# Exploring a minibinder for a phage head-tail adaptor protein

The target is the head-tail adaptor protein from unclassified Caudoviricetes, possibly a single domain of it.

Target sequence: MIDVAEAIDEEAVQVAWRTFAADTYSHGNLVPGAATPSTLWAMIQPASGRTMSDVPEGLRVEVALVGWSRTSVAVDNEIDYGGETYRVGWVKPWPMGNYTKFAMMKKVAA

Starting minibinder: SKKEEKILEKIIDLVAELMVLEIKGLSEEKAKKMAKEGVASFPSLEEIIKGLKEEIEDAKSSDYSEEDKKIIEKLEKRLEELKKL

A model of the two together, with the target as the first chain:
């Protein structure tokens, strides 16, 4: 039990989270950036209703989940949730509320 | 000052109410705790007010329902009244 968790953390779940180094080139070939696995505490909800109100209109069709975390999540990070892998497509930091909101879409299978 | 402290407490309430609107199921008590922690990172009351005004303007331009837009407008009016103090 993580009962020292802050207000978001009382509703939060711990999930696998991956950040990525920048891509590079070696001998003219693209070398994808290395993944760094870690864990993230986040509140995660279905992409619906009021949670989508500030998500850019062009992204809404693809967004499956919305999350909030005290950790600074970035675009193109990956998160595992409910047995699926998602890619973060949009973030909105709000320091005044002590969180970052993010929207993520299911990563294409394979 | 005590005047600034009272204004800050009311602004924390406004921040918390906006958070409750945006995050389904977040309790007002938890939102106030988060807002207290968040505003503490700002250098001054003036910067906190500026930040809240910017977030309210963003919310007004977002795709909220008419019912939720009325809530946002009430928050805006409360902020403007606090700025006159």
């Amino acid at each position: 039990m993580i009962d020292v968790a802050e207000a978001i953390d009382e509703e939060a779940v711990q999930v696998a989270w991956r950040t990525f180094a920048a891509d590079t080139y070696s001998h003219g070939n693209l070398v994808p950036g290395a993944a760094t696995p870690s864990t993230l505490w986040a509140m995660i909800q279905p992409a619906s209703g009021r949670t989508m109100s500030d998500v850019p209109e062009g992204l809404r069709v693809e967004v499956a989940l919305v999350g909030w975390s005290r950790t600074s999540v970035a675009v193109d990070n990956e998160i595992d949730y409910g047995g699926e892998t998602y890619r973060v497509g949009w973030v909105k930091p709000w320091p005044m509320g002590n969180y970052t909101k993010f929207a993520m879409m299911k990563k294409v299978a394979a | 000052s005590k005047k600034e402290e009272k204004i800050l407490e009311k602004i924390i309430d406004l921040v918390a109410e906006l958070m409750v609107l945006e995050i389904k199921g977040l309790s007002e008590e938890k939102a106030k705790k988060m807002a207290k922690e968040g505003v503490a990172s700002f250098p001054s009351l003036e910067e906190i007010i500026k930040g809240l005004k910017e977030e309210i303007e963003d919310a007004k331009s977002s795709d909220y329902s008419e019912e939720d837009k009325k809530i946002i407008e009430k928050l805006e009016k409360r902020l403007e009244e606090l700025k006159k103090l």

All structures and binding outcomes here are computed, and none has been tested by experiment.

## K33->M + A35->W + F42->V + D58->Q

What follows from changing two residues in the binder's second helix, one in the next loop and one in helix 3?

Prediction: Binding is expected to be severely impaired relative to the starting design, our first baseline. There, F42 rests on target P95 and M96, D58 forms a salt bridge with target K92, and K33 and A35 graze target E6 and M96, respectively. The variant has no reliable bound pose. Tryptophan may overcrowd position 35, but no mutation is isolated.

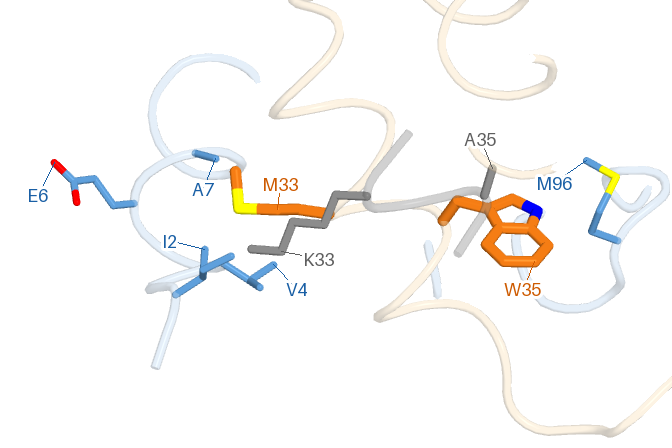
K33->M and A35->W near target E6, A7 and M96, with old side chains gray, new ones orange and target residues blue. These views use one predicted model apiece and draw its polar contacts as dashes; a bond that most other predictions lack is treated as absent in the text.

## Y64->L

Can leucine stand in for this binder loop tyrosine?

Prediction: The modelled interface deteriorates. Y64 lies against target R50 and S53, whereas leucine only brushes S53. Neighbouring binder D63 also loses a hydrogen bond to S53 and its packing against target R60. The broad tyrosine side chain may help seat the whole loop.

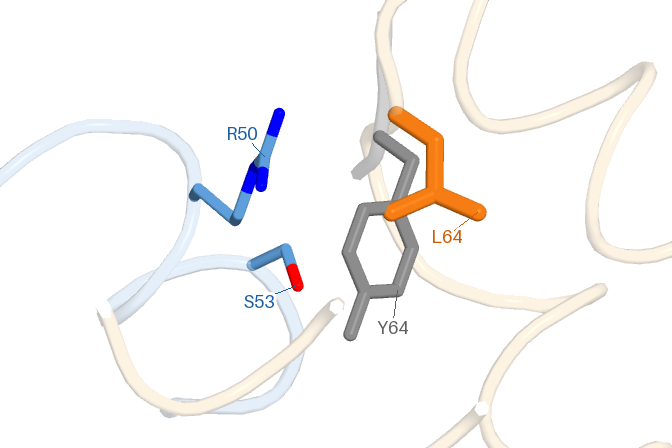
Y64->L with target R50 and S53.

## L21->Q

How does a polar side chain fare late in the binder's first helix?

Prediction: The mutation is predicted to be tolerated, without gain, so the baseline stands. Glutamine gives up leucine's packing against target R50, and the pose shifts. The hydrogen bond to R50 survives, plausibly because it comes from the binder's backbone.

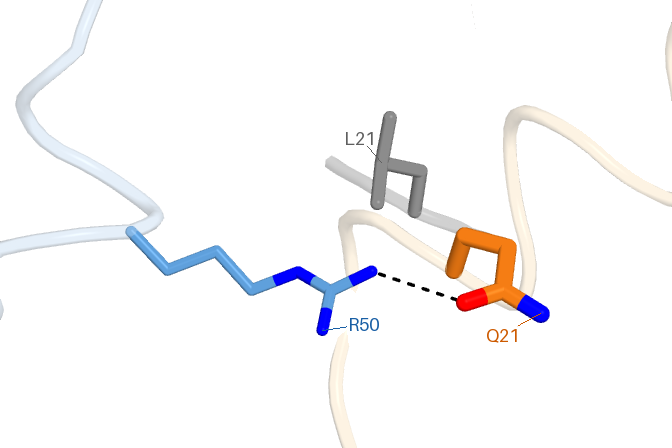
L21->Q beside target R50.

## E22->D

What if the next residue in helix 1 keeps its charge but loses one carbon?

Prediction: This is predicted to improve binding, and the variant becomes the baseline. E22 hydrogen-bonds to target Y99. Aspartate keeps that bond, adds one to target W68, nestles against target W94 and K101, and forms a salt bridge with K101. The shorter chain seems to place the carboxylate better among these partners, although the target's negative D54 remains close.

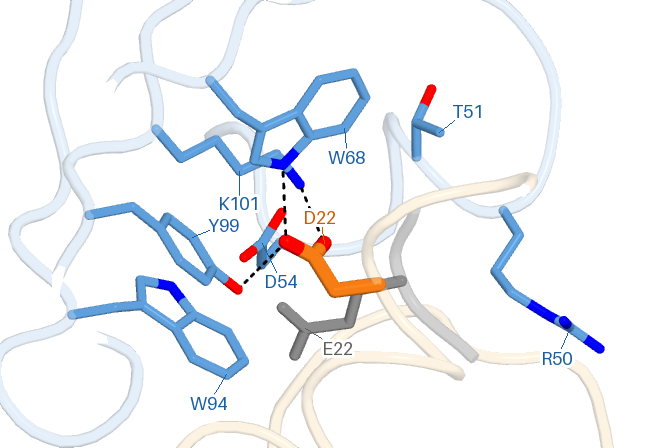
E22->D among target D54, W68, W94, Y99 and K101.

## V20->A + K24->P + E37->D + S62->A

What do mutations in the binder's first two helices and two of its loops do together?

Prediction: The modelled interface improves, and all four mutations enter the baseline. K24 offers a backbone hydrogen bond to target Q45, while proline instead fits against target M43, T51 and W68, a largely nonpolar surface that should suit its ring. A20 only skims target R50, and A62 keeps serine's contact with target D54. D37 loses glutamate's salt bridge to target R70 and hydrogen bond to target N98. Proline is a plausible contributor, but the credit cannot be divided.

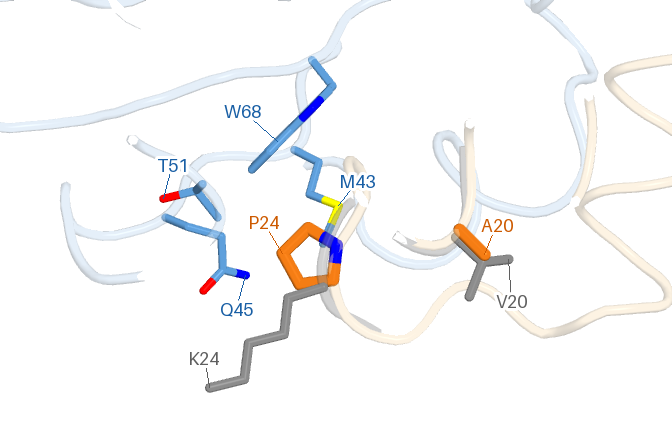
K24->P and V20->A, with target M43, Q45, T51 and W68.

## L18->E + L21->F + E55->A + Y64->F

What happens when the binder gains a charge in helix 1, loses one in helix 3 and takes on two phenylalanines?

Prediction: The combination is predicted to be highly damaging. E18 puts a charge against target W94, where leucine offers a nonpolar surface, and A55 cannot keep glutamate's salt bridge to target K92. Either could be costly. F21 gains contact with target R50, and F64 preserves tyrosine's packing.

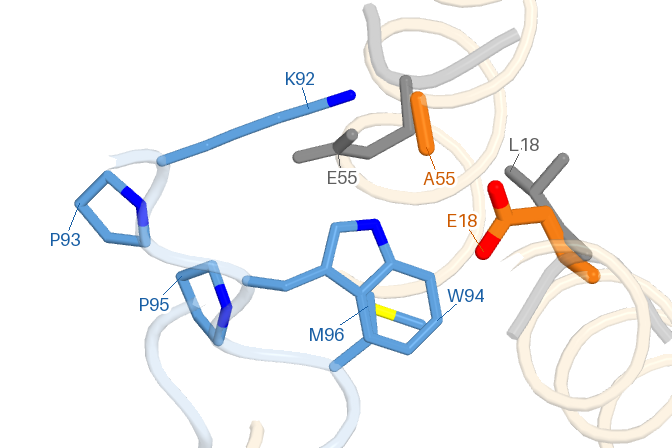
E55->A and L18->E along target K92 to M96.

## D22->Q

Does a longer, neutral side chain suit binder position 22?

Prediction: The modelled interface deteriorates sharply. Glutamine makes only glancing contact with target W68, W94 and Y99, losing aspartate's hydrogen bonds and the K101 salt bridge. Relieving the repulsion from target D54 apparently does not compensate.

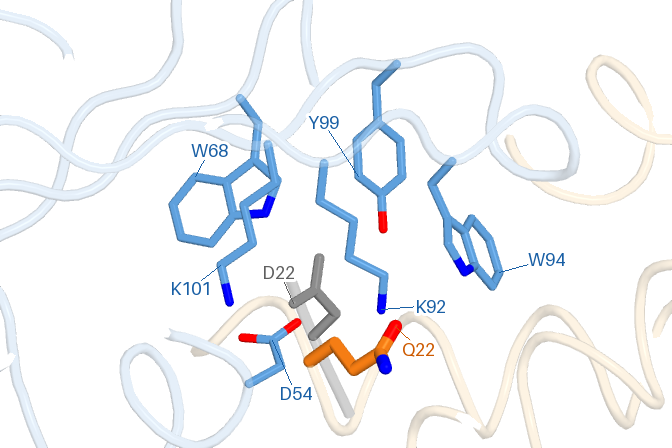
D22->Q with target D54, W68, W94, Y99 and K101.

## L21->M + L26->M + F42->Y + L52->V

How does the binder respond to conservative swaps in helices 1 and 3 and two loops?

Prediction: They are predicted to impair binding. Like the leucines they replace, M21 and M26 hardly reach target R50 and A7, and V52 still meets target M96. Y42 keeps phenylalanine's contact with M96 but loses target P95. These small differences do not clearly explain the decline.

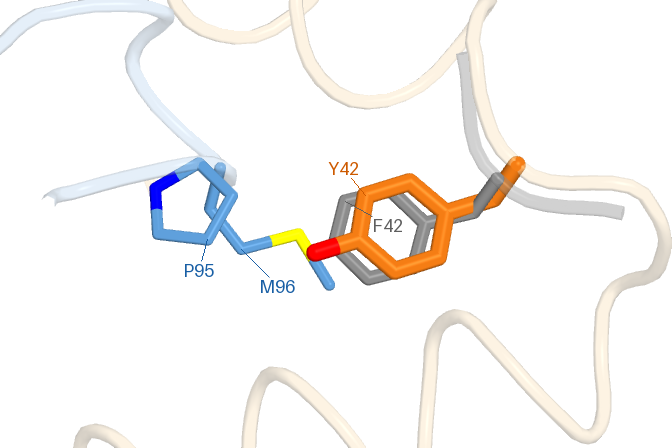
F42->Y beside target P95 and M96.

## I23->V + L52->M + E55->D + A62->Q

What comes of shortening two binder side chains and lengthening two others, in helix 3 and the loops?

Prediction: Binding is expected to suffer greatly. V23 keeps target W68 and Y99 but exchanges I8 for M43. D55 trades the salt bridge to target K92 for a hydrogen bond to target W94, though binder D58 picks up K92. M52 stays on target M96, and Q62 adds target S53. Elsewhere, binder P24, D63 and Y64 lose contacts with target T51, S53 and R50, respectively, suggesting a looser hold on that helix.

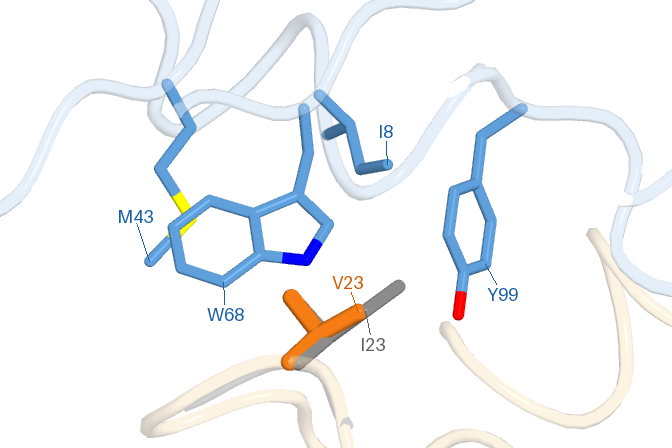
I23->V among target I8, M43, W68 and Y99.

## F42->Y

What does this added hydroxyl in a binder loop do alone?

Prediction: It is predicted to be tolerated, and the baseline keeps phenylalanine. The ring again leaves target P95 while staying on M96. The earlier decline with Y42 therefore probably involves its companion mutations.

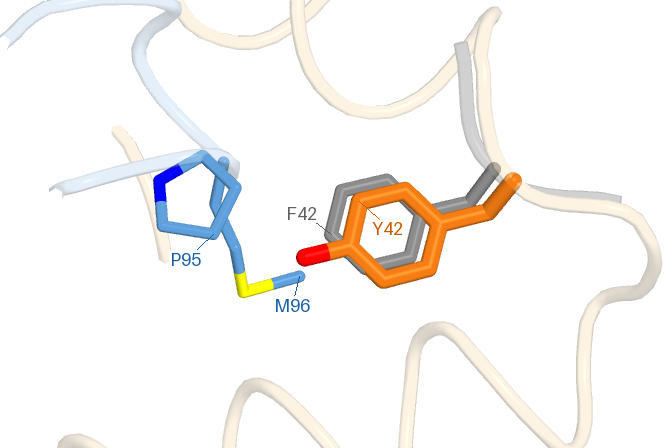
F42->Y against target P95 and M96.

## A35->L

How does a larger hydrophobic residue fare in the binder's second helix?

Prediction: Leucine is predicted to be severely damaging. Alanine just brushes target M96, and with leucine no dependable pose emerges. This echoes the variant containing W35 and suggests that there is little room here, whether against the target or within the binder's own fold.

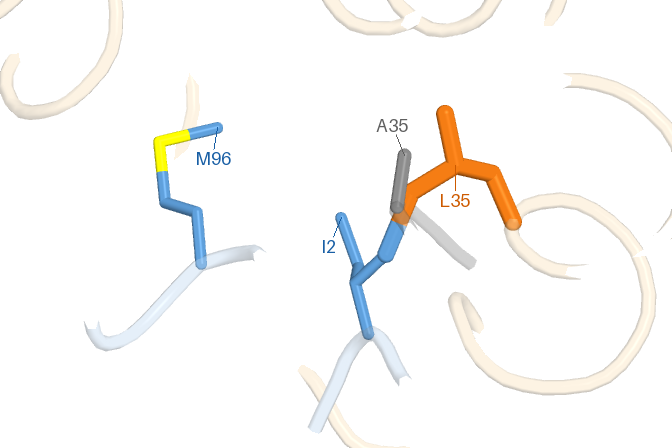
A35->L near target I2 and M96.

## M19->A + A20->L + D22->A + L52->I

What if three positions in the binder's first helix change along with one in its third?

Prediction: The modelled interface deteriorates. A19 gives up methionine's packing against target W94, G97 and Y99, and A22 loses aspartate's hydrogen bonds and salt bridge. L20 and I52 change little, while binder P24 gains a backbone hydrogen bond to target Q45. The two alanines are likely causes, though neither is tested alone.

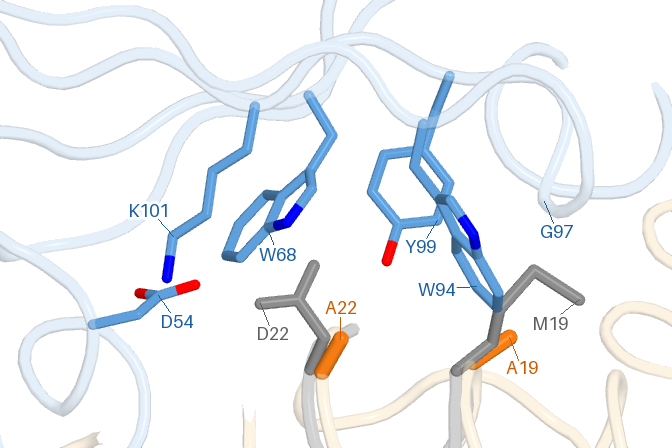
D22->A and M19->A with target W68, W94, G97, Y99 and K101.

## D22->P

How does proline do at this position near the end of the binder's first helix?

Prediction: It is predicted to impair binding greatly. Proline sits loosely near target W68, W94, Y99 and K101, with none of aspartate's polar bonds, and it may also distort the helix. Every variant that removes this carboxylate falls below its baseline.

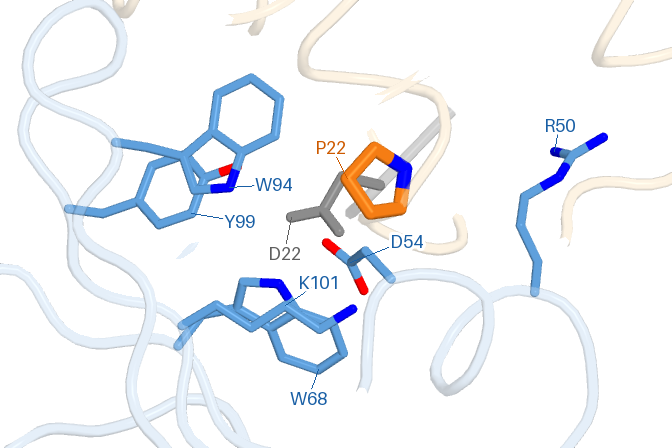
D22->P among target W68, W94, Y99 and K101.

## L18->Y

What does an aromatic ring do at binder position 18, in helix 1?

Prediction: The mutation is predicted to be damaging. Tyrosine contacts target W94 just as leucine does, but binder D22 loses its packing against target K101, and binder P24 slips off target M43. The larger ring may nudge these neighbours out of place.

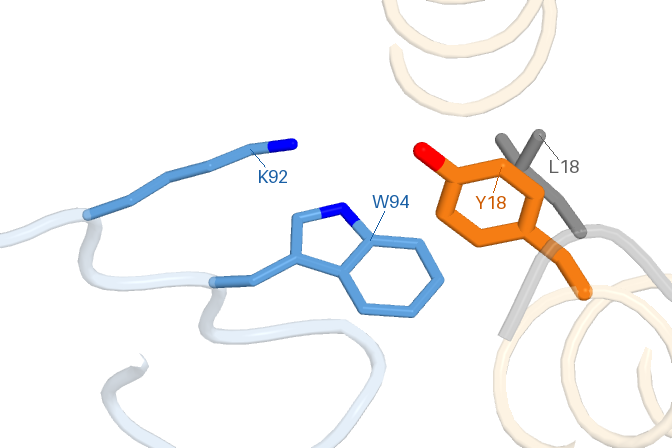
L18->Y beside target K92 and W94.

## A62->Y

And what does tyrosine do in the loop after the binder's third helix?

Prediction: The modelled interface is about as good as before, so alanine stays. Tyrosine keeps the contact with target D54, adds S53 and hydrogen-bonds to target K92, while binder M19 loses target W94. Extra contacts need not mean a better design.

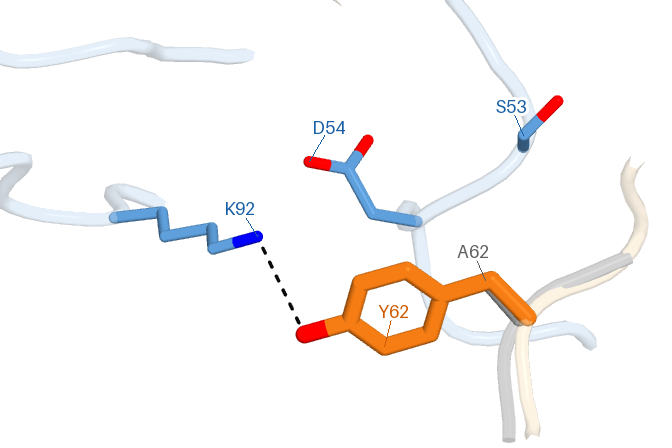
A62->Y with target S53, D54 and K92.

## M34->L + A35->I + F42->Y + Y64->W

What results from two branched residues in the binder's second helix and two aromatic swaps in its loops?

Prediction: The modelled interface deteriorates badly. L34 keeps target I8 but exchanges methionine's contact with Y99 for E6. I35 only grazes target M96 and G97, Y42 again loses target P95, and W64 loses target R50. Bulk at position 35 is a suspect, given the leucine result, but the other mutations may contribute.

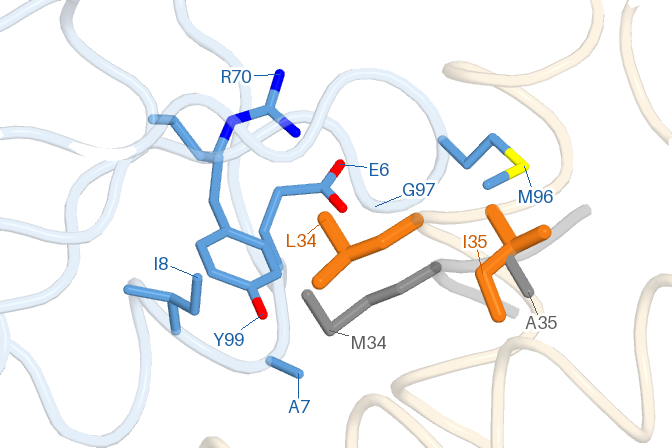
M34->L and A35->I near target E6, I8, M96, G97 and Y99.

## G38->L

What happens when a glycine in the binder's second helix acquires a side chain?

Prediction: Binding is predicted to be drastically impaired. Glycine lies lightly against the target loop from P95 to N98, and the leucine variant yields no trustworthy pose. Having no side chain probably lets the helix approach this loop closely.

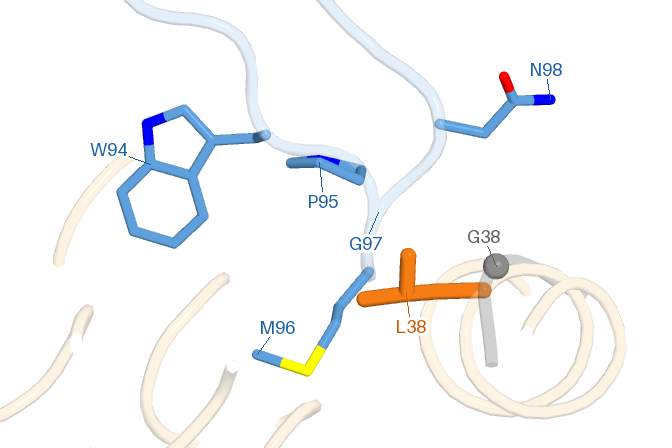
G38->L laid onto the baseline's pose, with target W94 to N98.

## M19->I

How does a shorter, branched hydrophobic residue fare at binder position 19, in helix 1?

Prediction: Isoleucine is predicted to be advantageous and is carried forward. It keeps methionine's contacts with target G97 and Y99 but lets go of W94. Binder P24 gains a backbone hydrogen bond to target Q45 and leaves M43, and binder L52 leaves target M96. A more rigid side chain may fit better, but the contacts alone do not explain the gain.

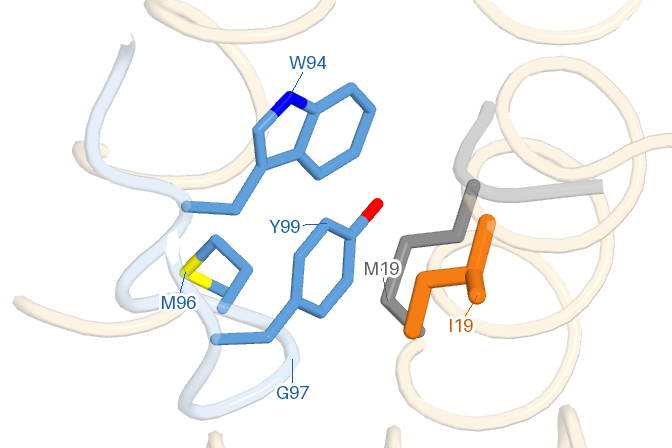
M19->I with target W94, M96, G97 and Y99.

## The resulting design

The best design carries M19->I + V20->A + E22->D + K24->P + E37->D + S62->A. Its interface is modelled with confidence and is predicted to be far better than the starting one.

Final sequence: SKKEEKILEKIIDLVAELIALDIPGLSEEKAKKMAKDGVASFPSLEEIIKGLKEEIEDAKSADYSEEDKKIIEKLEKRLEELKKL

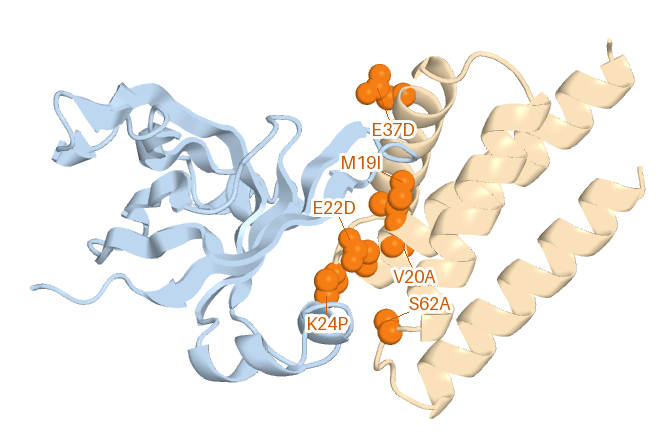
The whole final complex, with the target pale blue, the binder pale orange and side chains that differ from the start as orange spheres.

## What this target wants from a binder

The predictions favor a short acidic side chain at binder position 22, bonding with target W68, Y99 and K101. Aspartate outperforms glutamate, glutamine and proline. Around it, they favor compact nonpolar residues: binder L18 on target W94, I19 on G97 and Y99, and I23 and P24 around W68. Support for those last two comes only from combined mutations.

Beside the target's P95 to N98 loop, the models favor small residues, A35 and G38, with phenylalanine or tyrosine at binder position 42 covering target M96. Along the target helix bearing R50 and S53, they prefer tyrosine to leucine at binder position 64. Salt bridges from binder D37, E55, D63 and D68 to target R70, K92, R60 and R50, respectively, complete the final interface, though none is tested alone.

Binder positions 21 and 62 appear to allow some variation. The predictions argue against adding bulk at 18, 35 or 38 and against removing the carboxylate at 22.